The binder covers a surface of Replication terminator protein where a β-strand runs beside a largely hydrophobic stretch of helices. It is a 63-residue minibinder that pairs one of its own strands with the target's and lays a helix alongside. All structures and binding effects described here come from computation rather than experiment.

Target sequence: MSVRPITDTLRLLDGGAFMDRCSDELAALVKAVEGTGKSGKLSITLALKTVGNGAVQITPTVAAAVPEPKPDTTLLWATVEGNLVVDNPAQQKLDLRQVDTRPAELRTAS

Starting binder: SDDDEDEYEKTREIEAPRGAGRVLILTIKVKVPGDPSDEVIELPEALADALEDFLLELARQLS

Structure prediction before any mutation:
Amino acid sequence: MSVRPITDTLRLLDGGAFMDRCSDELAALVKAVEGTGKSGKLSITLALKTVGNGAVQITPTVAAAVPEPKPDTTLLWATVEGNLVVDNPAQQKLDLRQVDTRPAELRTAS
Amino acid sequence: SDDDEDEYEKTREIEAPRGAGRVLILTIKVKVPGDPSDEVIELPEALADALEDFLLELARQLS
Repeated sequence: MSVRPITDTLRLLDGGAFMDRCSDELAALVKAVEGTGKSGKLSITLALKTVGNGAVQITPTVAAAVPEPKPDTTLLWATVEGNLVVDNPAQQKLDLRQVDTRPAELRTAS
Repeated sequence: SDDDEDEYEKTREIEAPRGAGRVLILTIKVKVPGDPSDEVIELPEALADALEDFLLELARQLS
């Protein structure tokens, strides 16, 4: 004889896993939106089906489009051998033409 | 109007709690048989509304 709120019905779906997943996906989405400055989307579908004796079958799905954080930019230098290095050993200096304009090589004579 | 299953769809934009104008887009779709009884006809709206209310409250709590 008790009439329950629809929220209690939602809590029954997939043995409780549906509402847990909704909570988890929403939490991740809010955090990502706050952290990235980009909008996000949560999409939920409930498929209802009557099964012919007054019973209703509900199949839930949840999907989120979570914005991704921007990766950091990394500055690297190319060597004549095709390797990438993190720092210019001599100095942080833009060298666009290592072949044409040799930096002072590590030749110390004095 | 009765060719296939009806879909009840609701979309809501929610400002993220600390998002400075960023939004969450909720899309709730409830699929129902193409010729439902009176009880089933009202059920999709009730389910979507309850789910929307739950998610809106949860979003506020997560801020």

Each design is made from the best binder so far, the template, and compared with it. Residues belong to the binder unless marked as the target's.

The first design is A46D+L51I+L62E, all in the helix. A46 rests on target I6, L51 on target F18 and I44, and L62 on target L26, A27 and V30. Predicted affinity decreases sharply, and no reliable complex emerges. Placing two carboxylates against hydrocarbon is a plausible cause, though the three effects cannot be separated.

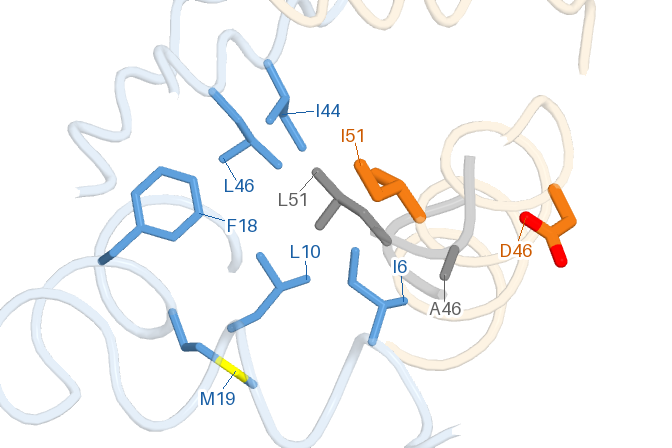
L51I and A46D near target I6, F18 and I44, with old side chains gray, new ones orange and target residues blue. Dashes in these pictures mark polar contacts in a single prediction; the discussion ignores those that don't recur across predictions.

In P17W+A50H+S63R, the original proline touches target V30, A50 grazes target I6, T7 and L10, and S63 just reaches target E34. The model suggests that this leaves affinity far lower than before. The binding mode becomes uncertain; all three residues grow, so crowding may be involved.

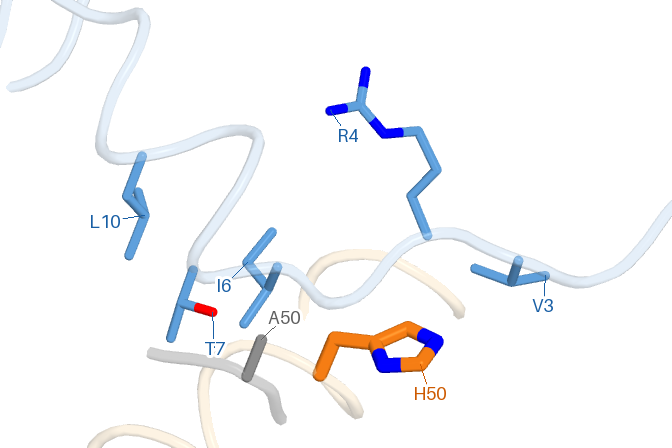
A50H beside target I6, T7 and L10.

L24I changes a residue on the pairing strand that lies against target L29 and V33. With it installed, the design is expected to be a superior binder, and it becomes the template. I24 keeps target L29 and trades target V33 for V30, while L55 loses target L42. Isoleucine's β-branching probably suits the strand while preserving a hydrophobic face toward the target helix.

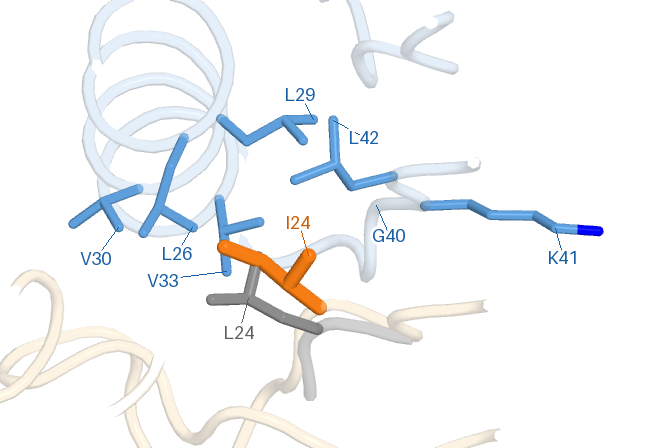
L24I among target L29, V30 and V33.

Farther along that strand is V30Y+P33W, where V30 contacts target L46 and L48, and P33 target L48. The pair is predicted to weaken binding. W33 spreads over target A47, L48 and K49 and makes backbone hydrogen bonds with target L48 and T50, but Y30 keeps only target L46. The binder also shifts, and R18 lets go of target E34. The extra pairing apparently does not pay for the rearrangement.

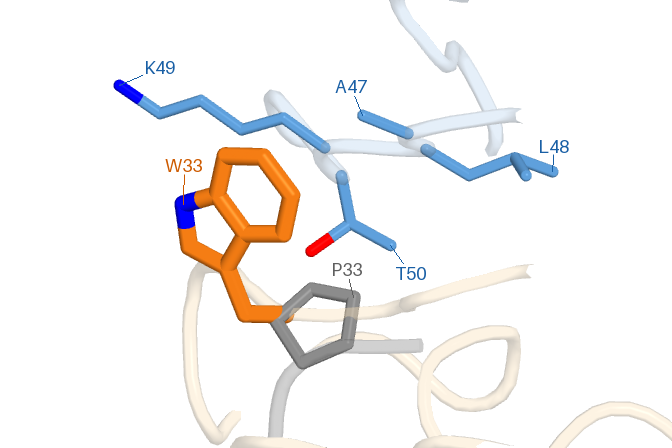
P33W alongside target A47, L48, K49 and T50.

T27F+L47W alters both strand and helix. The backbone of T27 pairs with target L42 and I44, and L47 nestles among target I6, L10, L46 and L48. If these replacements are applied, computed binding goes down steeply. No dependable arrangement is found, perhaps because one or both rings are too large.

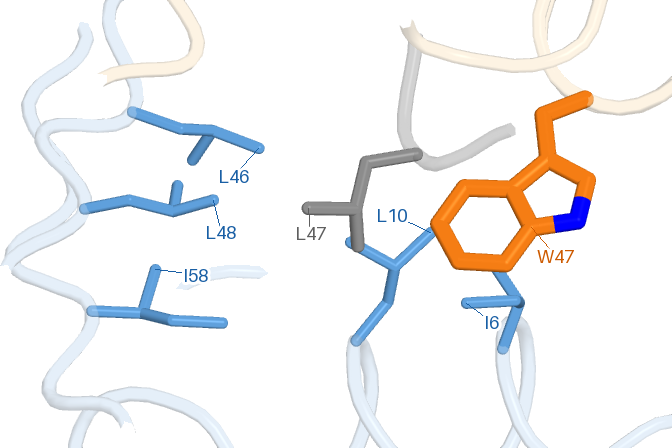
L47W laid onto the template's pose, near target I6, L10, L46 and L48.

I14V+L47W combines the same helix replacement with a trim of I14, which only brushes target L26. Predicted affinity falls far below the template's. The binder shifts, V14 makes no lasting contact, and W47 merely skims target L46 and L48. Tryptophan is common to this design and the previous one, suggesting a poor fit in leucine's pocket, although it is not tested alone.

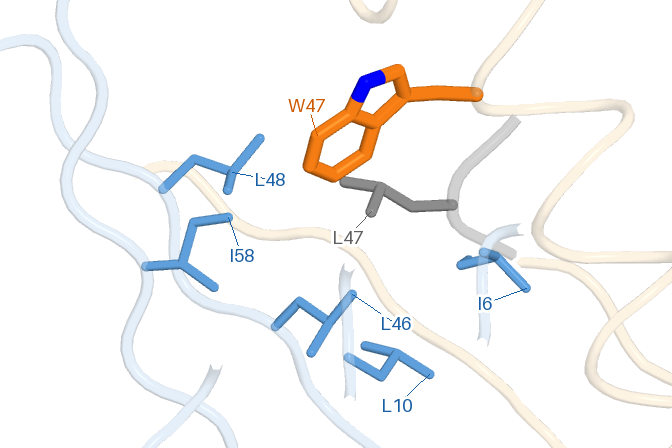
L47W with target I6, L10, L46 and L48.

L51K replaces a helix leucine lying against target F18, M19 and I44. The model puts affinity much lower than before and cannot place the binder with confidence. The likely cost is burying a charge in a nonpolar patch.

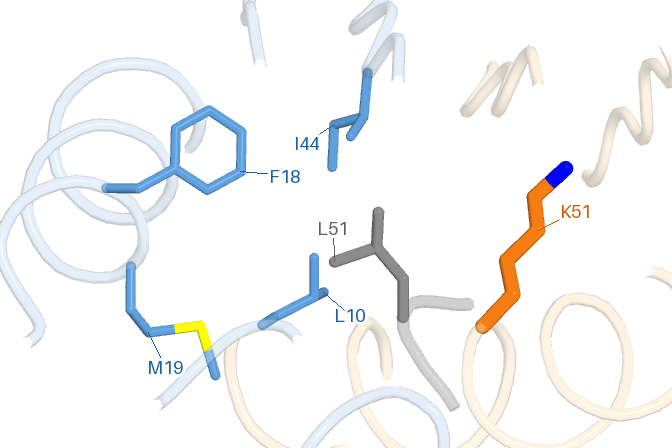
L51K facing target F18, M19 and I44.

Also in the helix is L43I+L55F+L58K. L43 touches target L48, L55 target C22 and L26, and L58 target S23 and L26. This design is expected to prove a roughly equivalent binder, so the template stays. I43 retains its contact and F55 adds target L42 and I44, but K58 hardly reaches its neighbours and L51 loses target F18. Gains and losses may cancel.

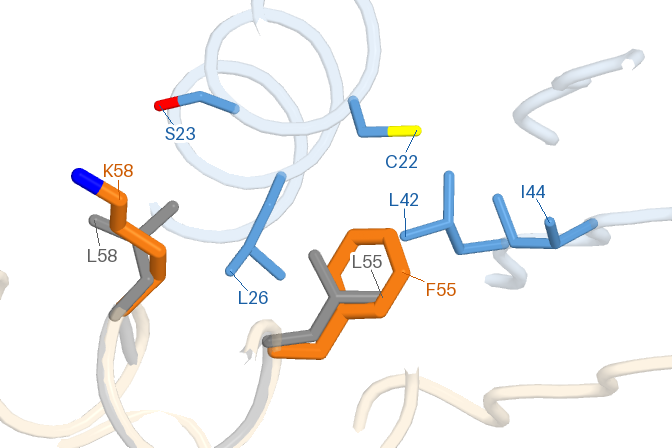
L55F and L58K near target C22, S23, L26 and L42.

In K29V+L43F, the lysine pairs through its backbone with target I44 and L46 and leans on target T45, while L43 meets target L48. These replacements leave predicted binding about as it is and are not kept. V29 preserves the pairing but loses target T45, and F43 turns to target I6. The lysine side chain seems dispensable.

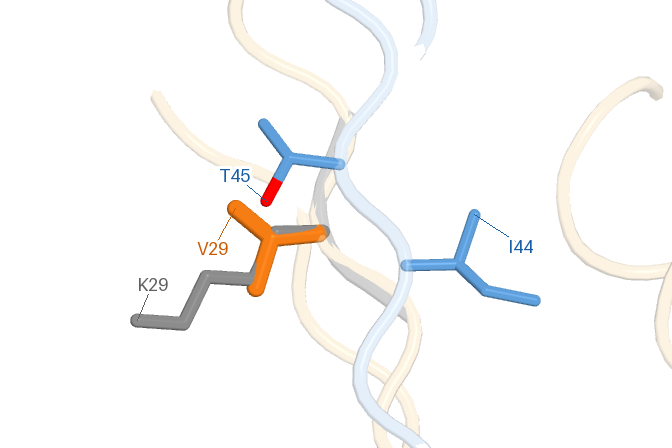
K29V opposite target I44 and T45.

R22H lies at the start of the pairing strand, where arginine touches target V33 and G37 and hydrogen-bonds to the latter's backbone. With histidine there, modelled binding stays essentially flat, and the template is unchanged. H22 keeps that bond and contacts target G37 and K38, apparently a fair exchange.

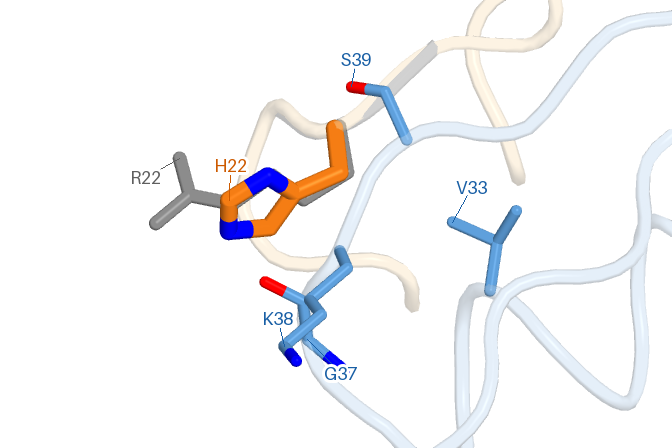
R22H beside target V33, G37 and K38.

I24Y+T27E+K31F runs along the same strand. I24 contacts target L29 and V30, T27 pairs with target L42 and I44, and K31 pairs with target L46 and L48 while touching target T45. Predicted affinity decreases greatly, with no trustworthy complex to inspect. Tyrosine may crowd the target helix, or losing two β-branched residues may unsettle the strand.

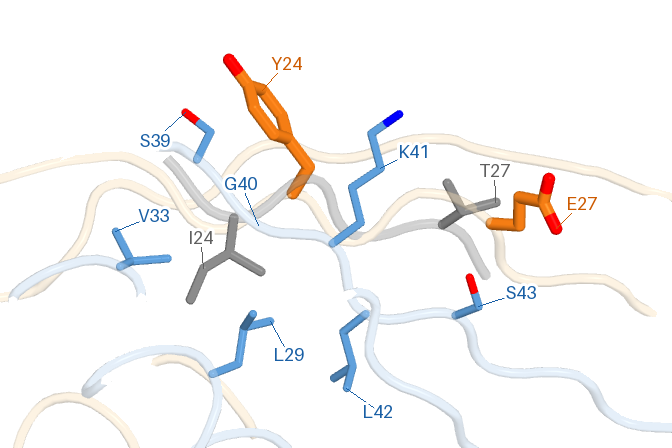
I24Y and T27E near target L29, V33, K41 and S43.

In R18Y+K29Q+V30S, R18 starts out touching target E34, with a backbone hydrogen bond to it. K29 runs along target I44, T45 and L46, and V30 sits against target L46 and L48. The model suggests far lower affinity and settles on no convincing placement. A polar serine beside two leucines is one possible cause.

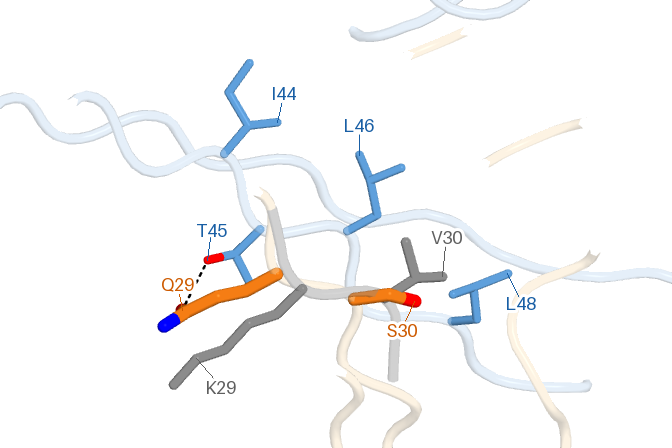
K29Q and V30S along target I44, T45, L46 and L48.

L55V shortens the helix residue that meets target C22 and L26. The result is predicted to be a comparable binder and is not carried forward. V55 touches target L26 and L42, and L51 picks up target L46. This site seems to accept hydrophobic side chains of several sizes.

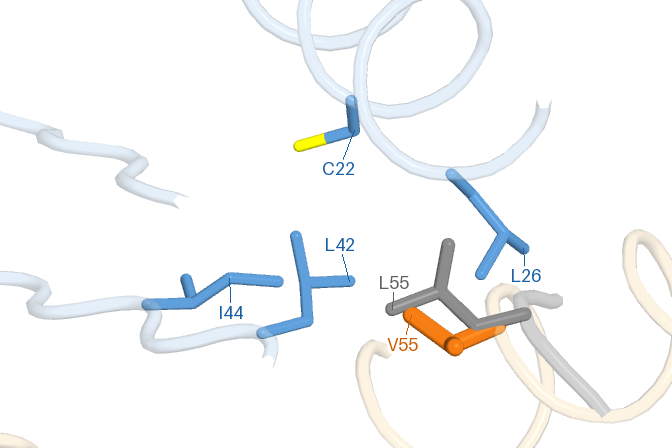
L55V among target C22, L26 and L42.

R22N+T27V replaces the arginine at target V33 and G37 and the threonine paired with target L42 and I44. Together they strengthen predicted binding, giving a new template. N22 hydrogen-bonds to the backbone of target G37 and touches target K38, much as histidine does. V27 keeps the pairing and adds target K41, plausibly against the lysine's aliphatic stem. Either replacement, or both, could account for the gain.

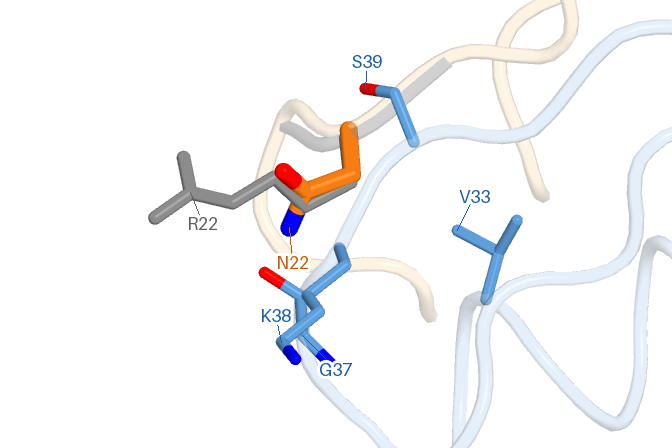
R22N next to target V33, G37 and K38.

R18M+K29T+L58E changes R18 at target E34, K29 along target I44, T45 and L46, and L58 at target S23 and L26. When all three are applied, computed binding goes up, and this becomes the template. M18 moves onto target V30 and V33, T29 keeps both the pairing and target T45, and E58 retains target L26. I24 gains target L26 and V33, though V30 loses target L46 and A16 loses target V33. Methionine's nonpolar contacts and threonine's liking for strands may both help.

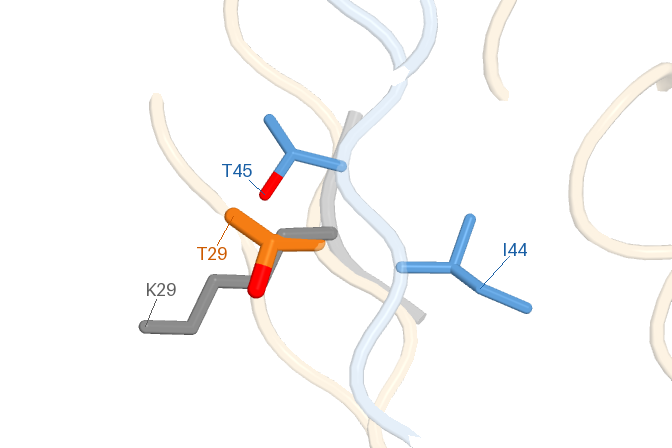
K29T across from target I44 and T45.

In N22A+I25P, the asparagine touches target V33 and G37, while I25 pairs with target G40 and L42 and rests on target K41. Predicted affinity decreases markedly relative to the template. A22 has no stable contact, P25 pairs only with target L42, and V23 also loses its bond to target G40. Proline lacks an amide hydrogen and probably frays this end of the sheet, though alanine may contribute.

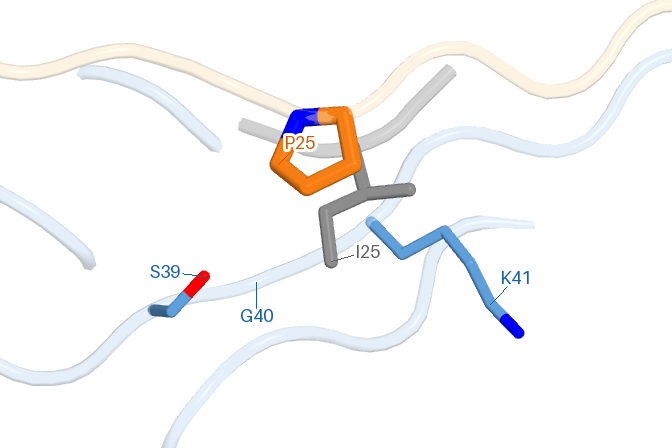
I25P beside target S39, G40 and K41.

The best design carries R18M+R22N+L24I+T27V+K29T+L58E. It is predicted to bind far better than the starting binder, with a confidently modelled interface.

Final binder: SDDDEDEYEKTREIEAPMGAGNVIILVITVKVPGDPSDEVIELPEALADALEDFLLEEARQLS

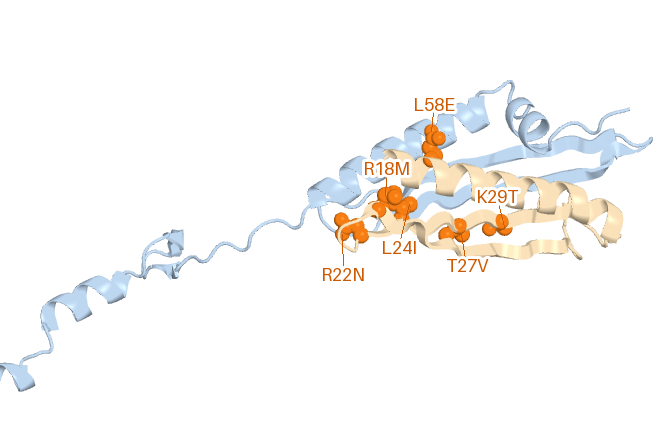
The whole final complex, with the target pale blue, the binder pale orange and side chains that differ from the start as orange spheres.

The predictions favor a binder strand whose backbone pairs with target G40 through L48, using positions 23, 25, 27, 29 and 31. Compact β-branched side chains suit this strand: isoleucine at 24 against the target helix, the one gain shown in isolation, and valine at 27 and threonine at 29, each introduced with other replacements. Methionine at 18 can cover target V30 and V33, while position 22 accepts several polar residues by the target loop.

On the binder helix, the predictions favor leucine at 47 and 51, which between them cover target I6, L10, F18, M19 and I44, with L62 retained against target L26, A27 and V30. Positions 43 and 55 tolerate other hydrophobic residues, and 58 takes either charge in the combinations tried. The clearest thing to avoid is lysine at 51. Designs with several replacements also argue against tryptophan at 47 and proline amid the paired residues, and more tentatively against large rings at 24, 27 and 30 or acids at 46 and 62.